Q: The target is a C40 family peptidase from Arthrobacter.

Target sequence: MAAAVSYARARVGAPYFYQWGGNGPRGYDCSGLVQQAFASGGISLPRTASAQFYAAQSHVPLSQAQFGDLVFWGEGAGIWHVAIYVGNNTVVNALNPSQGILEVNLANMSGMGALNPLAARF

Starting minibinder sequence: DEEEEELIEEFSEEFEEYFSEETVKEIVMTLRENFKGATVEEVLEAFREAVEFLLSKGLTFSKTASGSVFQAAVWDQISYYLEKQGFKFVQ

In silico complex, binder last:
Amino acid sequence: MAAAVSYARARVGAPYFYQWGGNGPRGYDCSGLVQQAFASGGISLPRTASAQFYAAQSHVPLSQAQFGDLVFWGEGAGIWHVAIYVGNNTVVNALNPSQGILEVNLANMSGMGALNPLAARF
Amino acid sequence: DEEEEELIEEFSEEFEEYFSEETVKEIVMTLRENFKGATVEEVLEAFREAVEFLLSKGLTFSKTASGSVFQAAVWDQISYYLEKQGFKFVQ
């Protein structure tokens, strides 16, 4: 968990950026950043956000999310965003081309649509 | 080629509220690089399905800077649909 968060935090801001289909070394999409962050801690995740949700060993209520858990947007038929929880209602993620890779409080992400009620724990 | 470019232009006109033609081209080219074997038609069908799905979930948006939230979500949803159809994401 600490290695994954450390990796993702090291990608916040320049010279790192959001990139369609990116999984490094400098451009990442949301699930590509998560995949590489977890790989740095020895955990192999599948490539897409939906696959990452279903690959988890445990799912917990979002209200019980802990440092290093994955937080998702979307439901059932498709999950359209994933982020790494870092505590204090805050996530680190590759969000979009305009905002890049950043830490953001979940309260400031209402524009992303529905939060999944379950976090994923590895 | 010219036939593929016409398909992209037609798609771009249909969804001009959400994407510029340049953005549509960038997404399509990236999807074809990451999902070997997918044709432009297959990519655009998945793209249309992703847009319609996300609009049904209330993610609507202009093509300004705030529109890039919707566009990023569409990117993720297209990739999901292509994997469900059996295409492999190449890293």
């Amino acid at each position: 968990m600490a290695a994954a968060v450390s990796y993702a935090r090291a990608r916040v801001g320049a010279p790192y950026f959001y990139q369609w289909g990116g999984n490094g070394p400098r451009g990442y999409d949301c699930s590509g950043l998560v995949q590489q962050a977890f790989a740095s801690g020895g955990i192999s995740l599948p490539r897409t956000a939906s696959a990452q949700f279903y690959a988890a060993q445990s799912h917990v209520p979002l209200s019980q999310a802990q440092f290093g858990d994955l937080v998702f947007w979307g439901e059932g038929a498709g999950i359209w965003h994933v982020a790494i929880y870092v505590g204090n209602n805050t996530v680190v993620n590759a969000l979009n081309p305009s905002q890049g890779i950043l830490e953001v409080n979940l309260a400031n992400m209402s524009g992303m649509g529905a939060l999944n009620p379950l976090a994923a724990r590895f | 080629d010219e036939e593929e470019e016409e398909l992209i232009e037609e798609f771009s006109e249909e969804f001009e509220e959400y994407f510029s033609e340049e953005t549509v081209k960038e997404i399509v080219m990236t999807l074809r690089e990451n999902f070997k074997g997918a044709t432009v038609e297959e990519v655009l069908e998945a793209f249309r399905e992703a847009v319609e799905f996300l609009l049904s979930k209330g993610l609507t948006f202009s093509k300004t800077a705030s529109g890039s939230v919707f566009q990023a979500a569409v990117w993720d949803q297209i990739s999901y649909y292509l994997e469900k159809q059996g295409f492999k994401f190449v890293q």

All structures and effects on binding discussed here are computed, not measured.

What happens with L to V at position 59, in a binder loop?

A: Predicted affinity falls sharply. In the parent, the design being changed, L59 rests against the target's W80, M112 and G113. With valine, the binder cannot be placed reliably on the target. The shorter side chain may fail to reach across this largely hydrophobic patch.

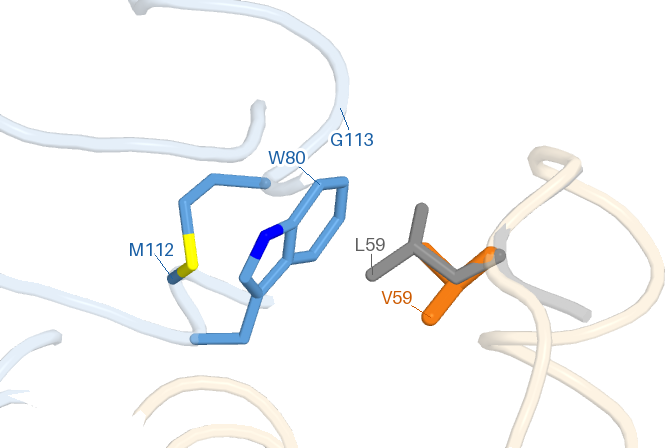
L to V at position 59, overlaid on the parent's pose, with the old side chain gray, the new one orange and target residues W80, M112 and G113 blue. Here and below, any dashes link polar atoms that lie close in one sampled model; the discussion ignores those that don't recur across predictions.

Q: What about L to I at position 59?

A: This is predicted to impair binding severely. Isoleucine keeps the contact with target W80 but loses M112 and G113, and the binder's F53 and K57 also come away from W80. Since isoleucine is as large as leucine, the likely difficulty is its shape, which branches closer to the backbone.

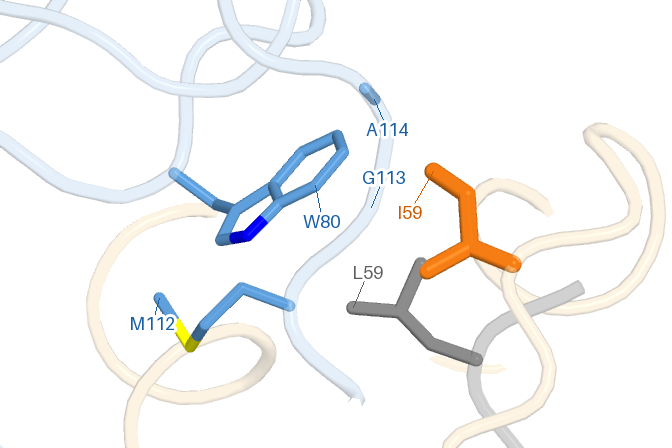
L to I at position 59, beside target W80, M112, G113 and A114.

Q: And L to F at position 59?

A: The predicted effect is strongly negative, and no dependable binding arrangement emerges. Valine, isoleucine and phenylalanine are all hydrophobic, so this patch seems to need leucine's particular reach and shape as well. The parent keeps L59.

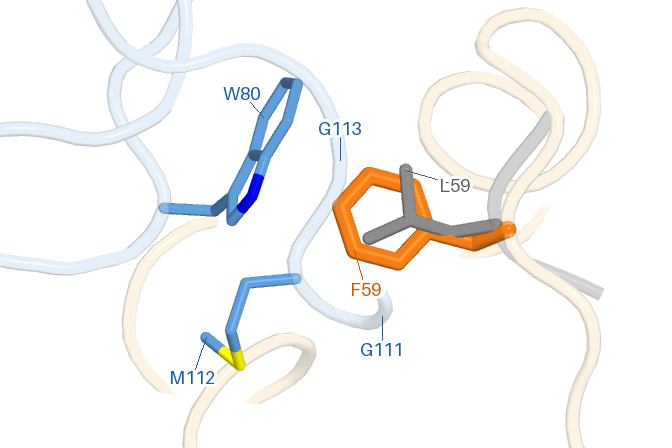
L to F at position 59, overlaid on the parent's pose near target W80, G111, M112 and G113.

Q: How does A to S at position 72, in helix 4, fare?

A: The modelled interaction gets stronger, and this candidate becomes the parent. Serine sits against target Y18 and N96 as alanine does, and adds a hydrogen bond to the backbone of target L95. Some contacts shift elsewhere, but the gain plausibly comes from a hydroxyl that finds a partner while adding little bulk.

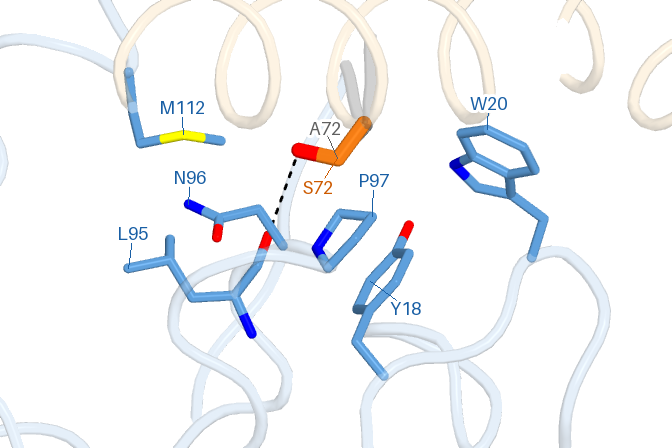
A to S at position 72, with target residues including Y18, L95 and N96.

Q: What comes of S to D at position 68, in helix 4, together with F to Y at position 89, in a loop?

A: Predicted affinity falls, so neither is kept. Aspartate retains serine's hydrogen bonds to target S98 and extends its packing from N96 to P97 and S98. Tyrosine stays against target R47 and T48 and adds a hydrogen bond to R47. These contacts do not explain the decline, and neither change can be singled out.

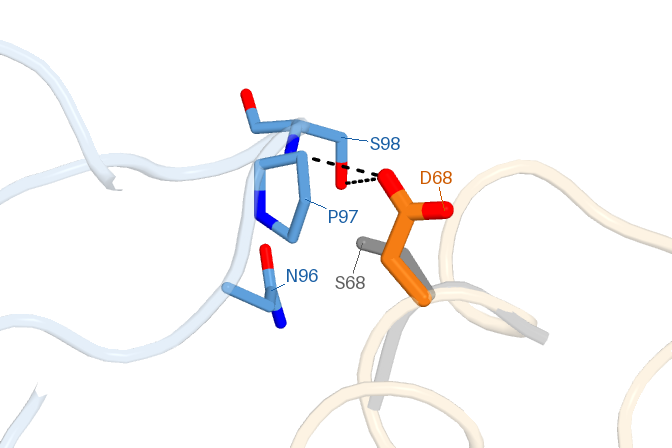
S to D at position 68, beside target N96, P97 and S98.

Q: Suppose S to D at position 68 comes with Q to M at position 77, also in helix 4?

A: Predicted binding is about the same, and the parent stays. Aspartate again hydrogen-bonds to target S98. Glutamine only grazes the target stretch from A77 to W80, whereas methionine settles against G78 and W80. Both changes could be neutral, or their effects could cancel.

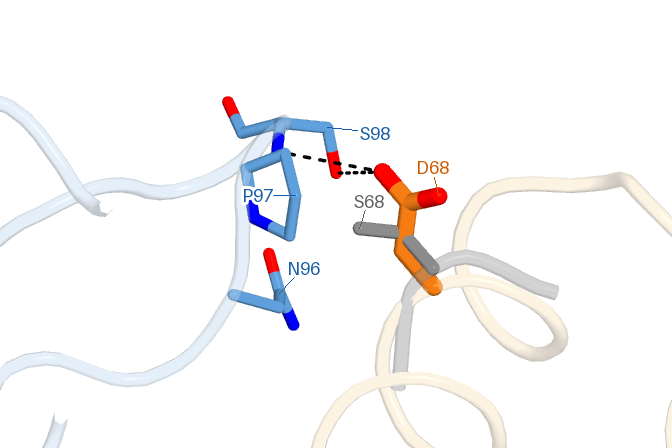
S to D at position 68 in this candidate, with target N96, P97 and S98.

Q: What about L to S at position 54, in helix 3, plus Q to E at position 91, the binder's last residue?

A: The modelled interaction gets much weaker, with no trustworthy placement of the binder. In the parent, L54 lies against target W80, while Q91 hydrogen-bonds to target N23, R47 and the backbone of G21. Serine gives up hydrophobic surface, and glutamate cannot donate hydrogen bonds as glutamine's amide does. Either loss might be responsible.

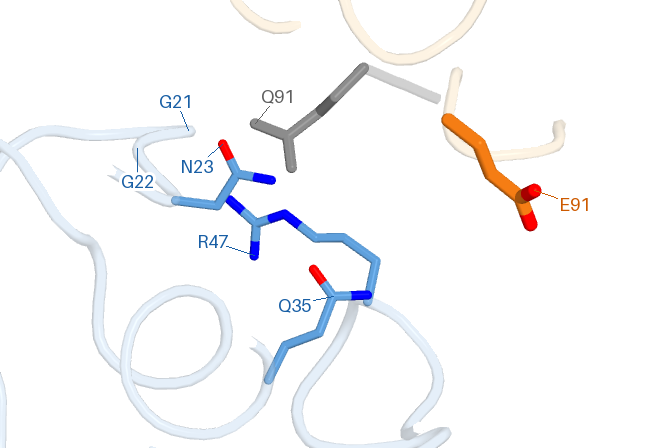
Q to E at position 91, overlaid on the parent's pose near target G21, N23 and R47.

Q: How about I to A at position 27, in helix 2, with A to M at position 73, in helix 4?

A: Together they have a large negative predicted effect. Alanine at 27 still touches target W20, but the binder's neighbouring E26 no longer does. Methionine at 73 keeps target W80 and also reaches M112. Thinner cover on W20 or crowding around the methionine could be the cause; the pair leaves that open.

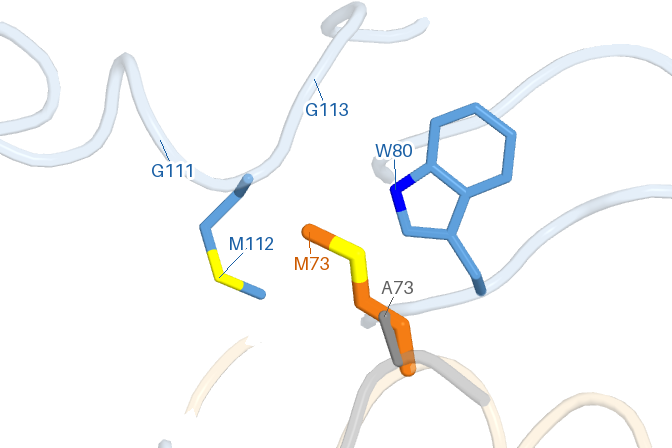
A to M at position 73, beside target W80, G111, M112 and G113.

Q: What does I to Q at position 27 do alone?

A: Predicted affinity drops steeply. The parent's isoleucine leans on target W20, while the glutamine candidate has no convincing bound arrangement. A polar amide is probably a poor substitute for a compact hydrocarbon against that indole ring.

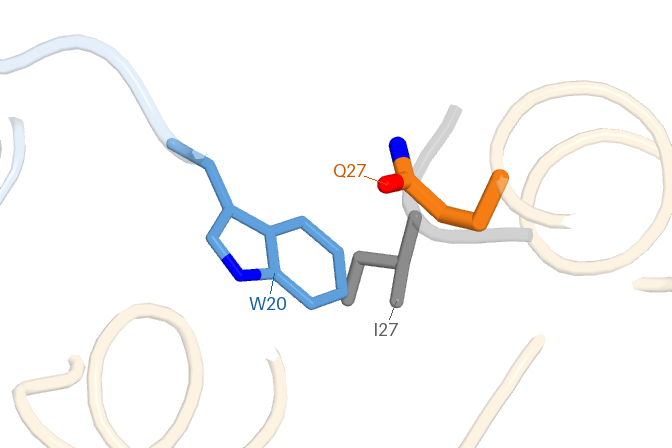
I to Q at position 27, beside target W20.

Q: And I to Y at position 27?

A: It too is predicted to impair binding greatly. Tyrosine still meets target W20, and binder D76 gains a hydrogen bond to target S31, but binder F53 and L59 lose target A77 and G113, respectively. The larger ring may nudge the whole binder out of its fit. I27 stays.

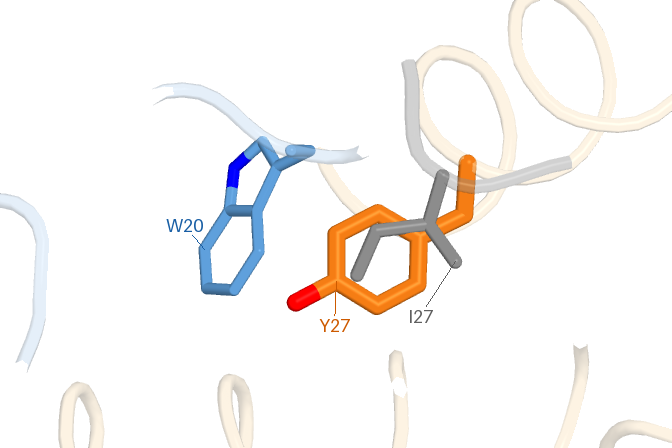
I to Y at position 27, beside target W20.

Q: What follows from F to M at position 53, in helix 3, and E to N at position 83, in helix 4?

A: The modelled interaction becomes far weaker, and the binder's position is uncertain. The parent's F53 contacts target A77 and W80, and its E83 hydrogen-bonds to target T48. Losing the flat ring, shortening the polar side chain, or both could account for this.

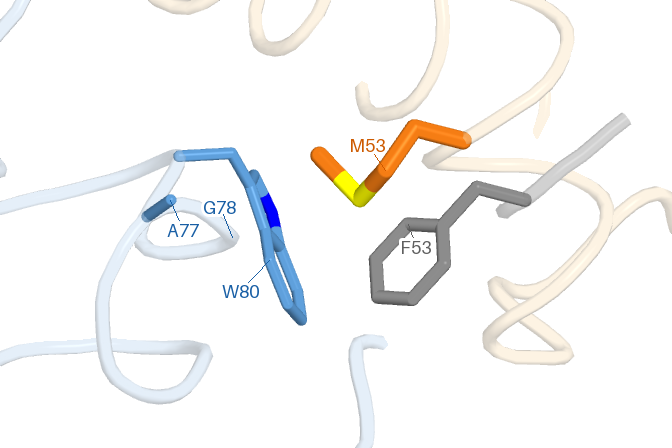
F to M at position 53, near target A77, G78 and W80.

Q: How does S to W at position 68 turn out?

A: The predicted effect is heavily negative. Serine fits against target N96 and hydrogen-bonds to S98, whereas tryptophan yields no reliable complex. Aspartate preserves those contacts in both its candidates, which suggests that this spot has room for a small polar group but not a bulky ring.

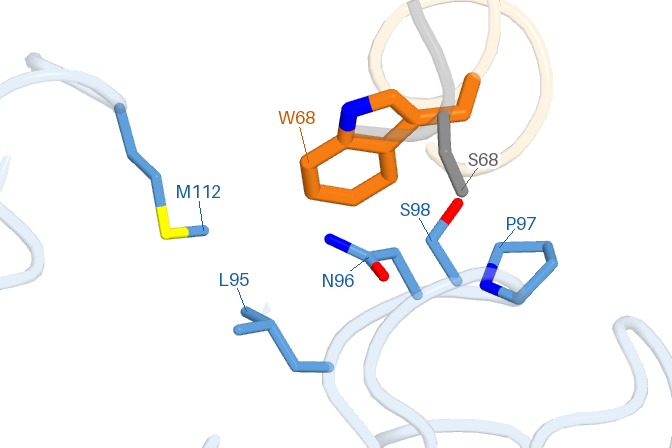
S to W at position 68, with target residues including N96, P97 and S98.

Q: What about Y to W at position 80, in the binder's helix 4?

A: Predicted affinity falls a long way. In the starting design, this tyrosine lies against target S50, A77 and G78 and hydrogen-bonds to the A77 backbone. The tryptophan candidate cannot be positioned with confidence, perhaps because its wider ring, which lacks the hydroxyl, fits poorly along that target loop.

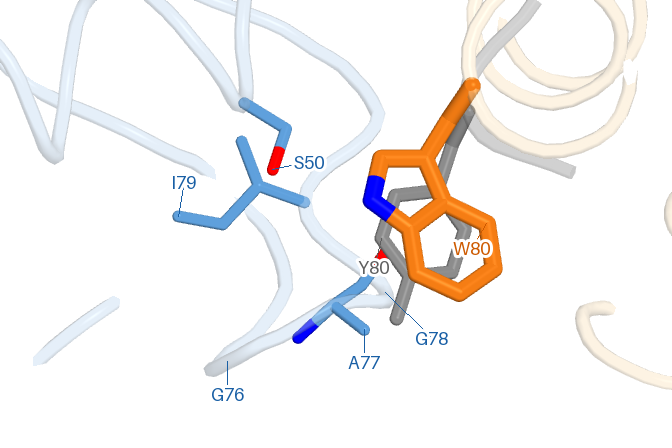
Y to W at binder position 80, near target S50, A77 and G78.

Q: And Q to S at position 77?

A: That is predicted to impair binding badly. Glutamine only brushes target A77 through W80, and serine just skims W80. Elsewhere, binder S72 loses its hydrogen bond to target L95, and binder Y80 leaves target G78. Since the candidate with methionine here holds level, a long side chain may help support the surrounding fit.

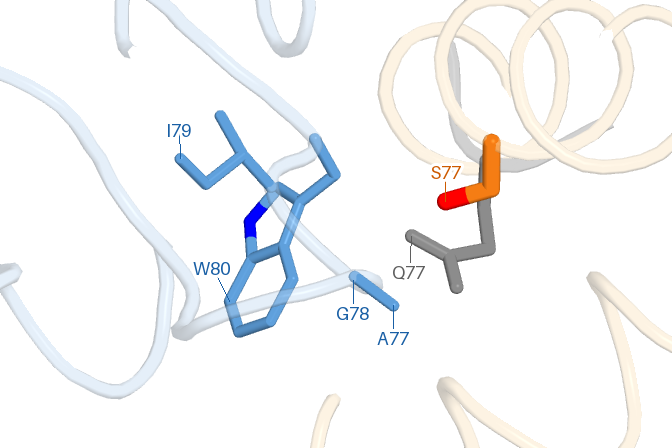
Q to S at binder position 77, beside target A77, G78, I79 and W80.

Q: What does V to T at position 69, in helix 4, do?

A: Predicted affinity rises, making this the new parent, with S72 retained. Threonine keeps valine's contact with target M112 and adds a hydrogen bond to target N96, while binder K57 returns to target W80. Having nearly valine's shape, it likely serves the hydrophobic neighbour with its methyl and the polar one with its hydroxyl.

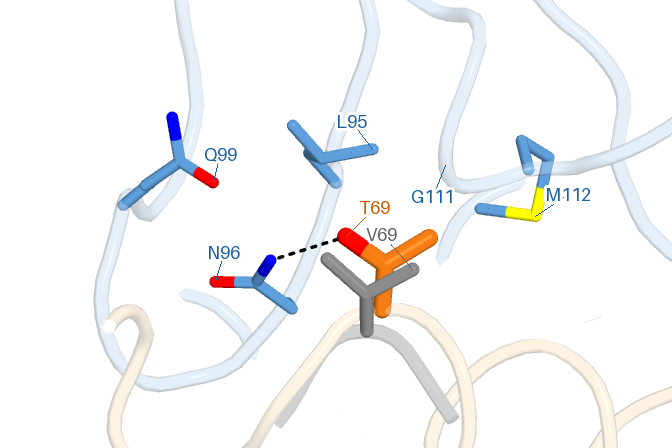
V to T at position 69, with target residues including N96 and M112.

Q: What about F to Y at position 53 combined with D to E at position 76, in helix 4?

A: The pair is predicted to improve binding, and both changes carry forward. Tyrosine keeps the ring contacts with target A77 and W80 and adds hydrogen bonds to the backbone of target E75 and A77. Glutamate, like aspartate, touches target W80 and sits near the like-charged D29, but it also reaches target C30 and A49 and hydrogen-bonds to S31 and the A49 backbone. Both seem to extend an existing fit toward new partners, though their shares of the gain are unknown.

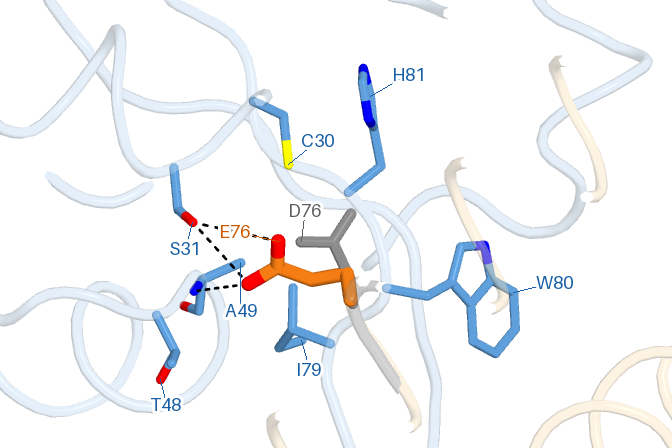
D to E at position 76, with target residues including C30, S31, A49 and W80.

Q: And W to F at position 75, in helix 4?

A: The predicted effect is roughly neutral, so the parent keeps tryptophan. Phenylalanine still lies against target W20 and G21 but gives up the packing and hydrogen bond with target D29. This suggests that the aromatic contact matters more here than the bond.

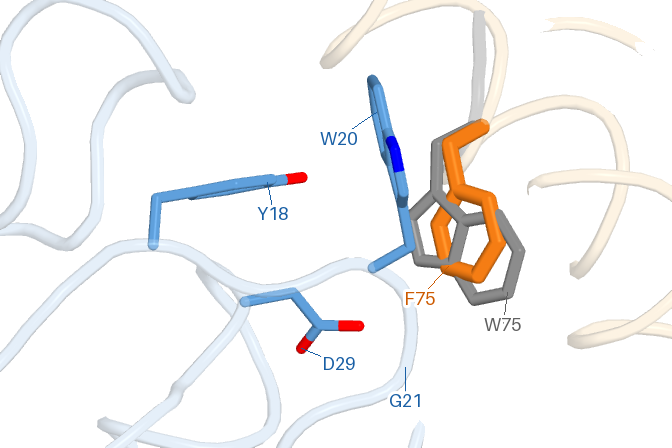
W to F at position 75, beside target Y18, W20, G21 and D29.

Q: Which design comes out best overall?

A: The one with A to S at position 72, V to T at position 69, F to Y at position 53 and D to E at position 76. Its modelled interaction is far stronger than the starting design's, and its interface is predicted with confidence.

Final sequence: DEEEEELIEEFSEEFEEYFSEETVKEIVMTLRENFKGATVEEVLEAFREAVEYLLSKGLTFSKTASGSTFQSAVWEQISYYLEKQGFKFVQ

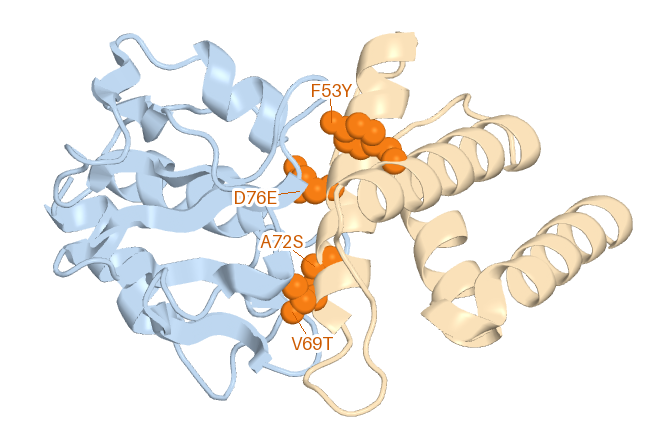
The whole final complex, with the target pale blue, the binder pale orange and side chains that differ from the start as orange spheres.

Q: What does this target want from a binder?

A: The predictions favor well-fitted hydrophobic cover on the target's W20 and W80. Binder I27 and an aromatic ring at 75 meet W20. Binder Y53, L54, L59 and A73 gather around W80, with L59 also reaching target M112.

Around that core, they favor modest changes that keep the packing and add hydrogen bonds: serine at 72, threonine at 69 and, as a pair, tyrosine at 53 with glutamate at 76. Binder E83, F89 and Q91 hold the edge formed by target N23, R47 and T48, although none is changed alone.

They disfavor replacing leucine at 59 even with similar hydrophobic residues, putting glutamine or tyrosine at 27, cutting 77 down to serine, and placing tryptophan at binder position 68 or 80. Extra contacts alone do not ensure higher predicted affinity, and the favored changes are those that also preserve the existing fit.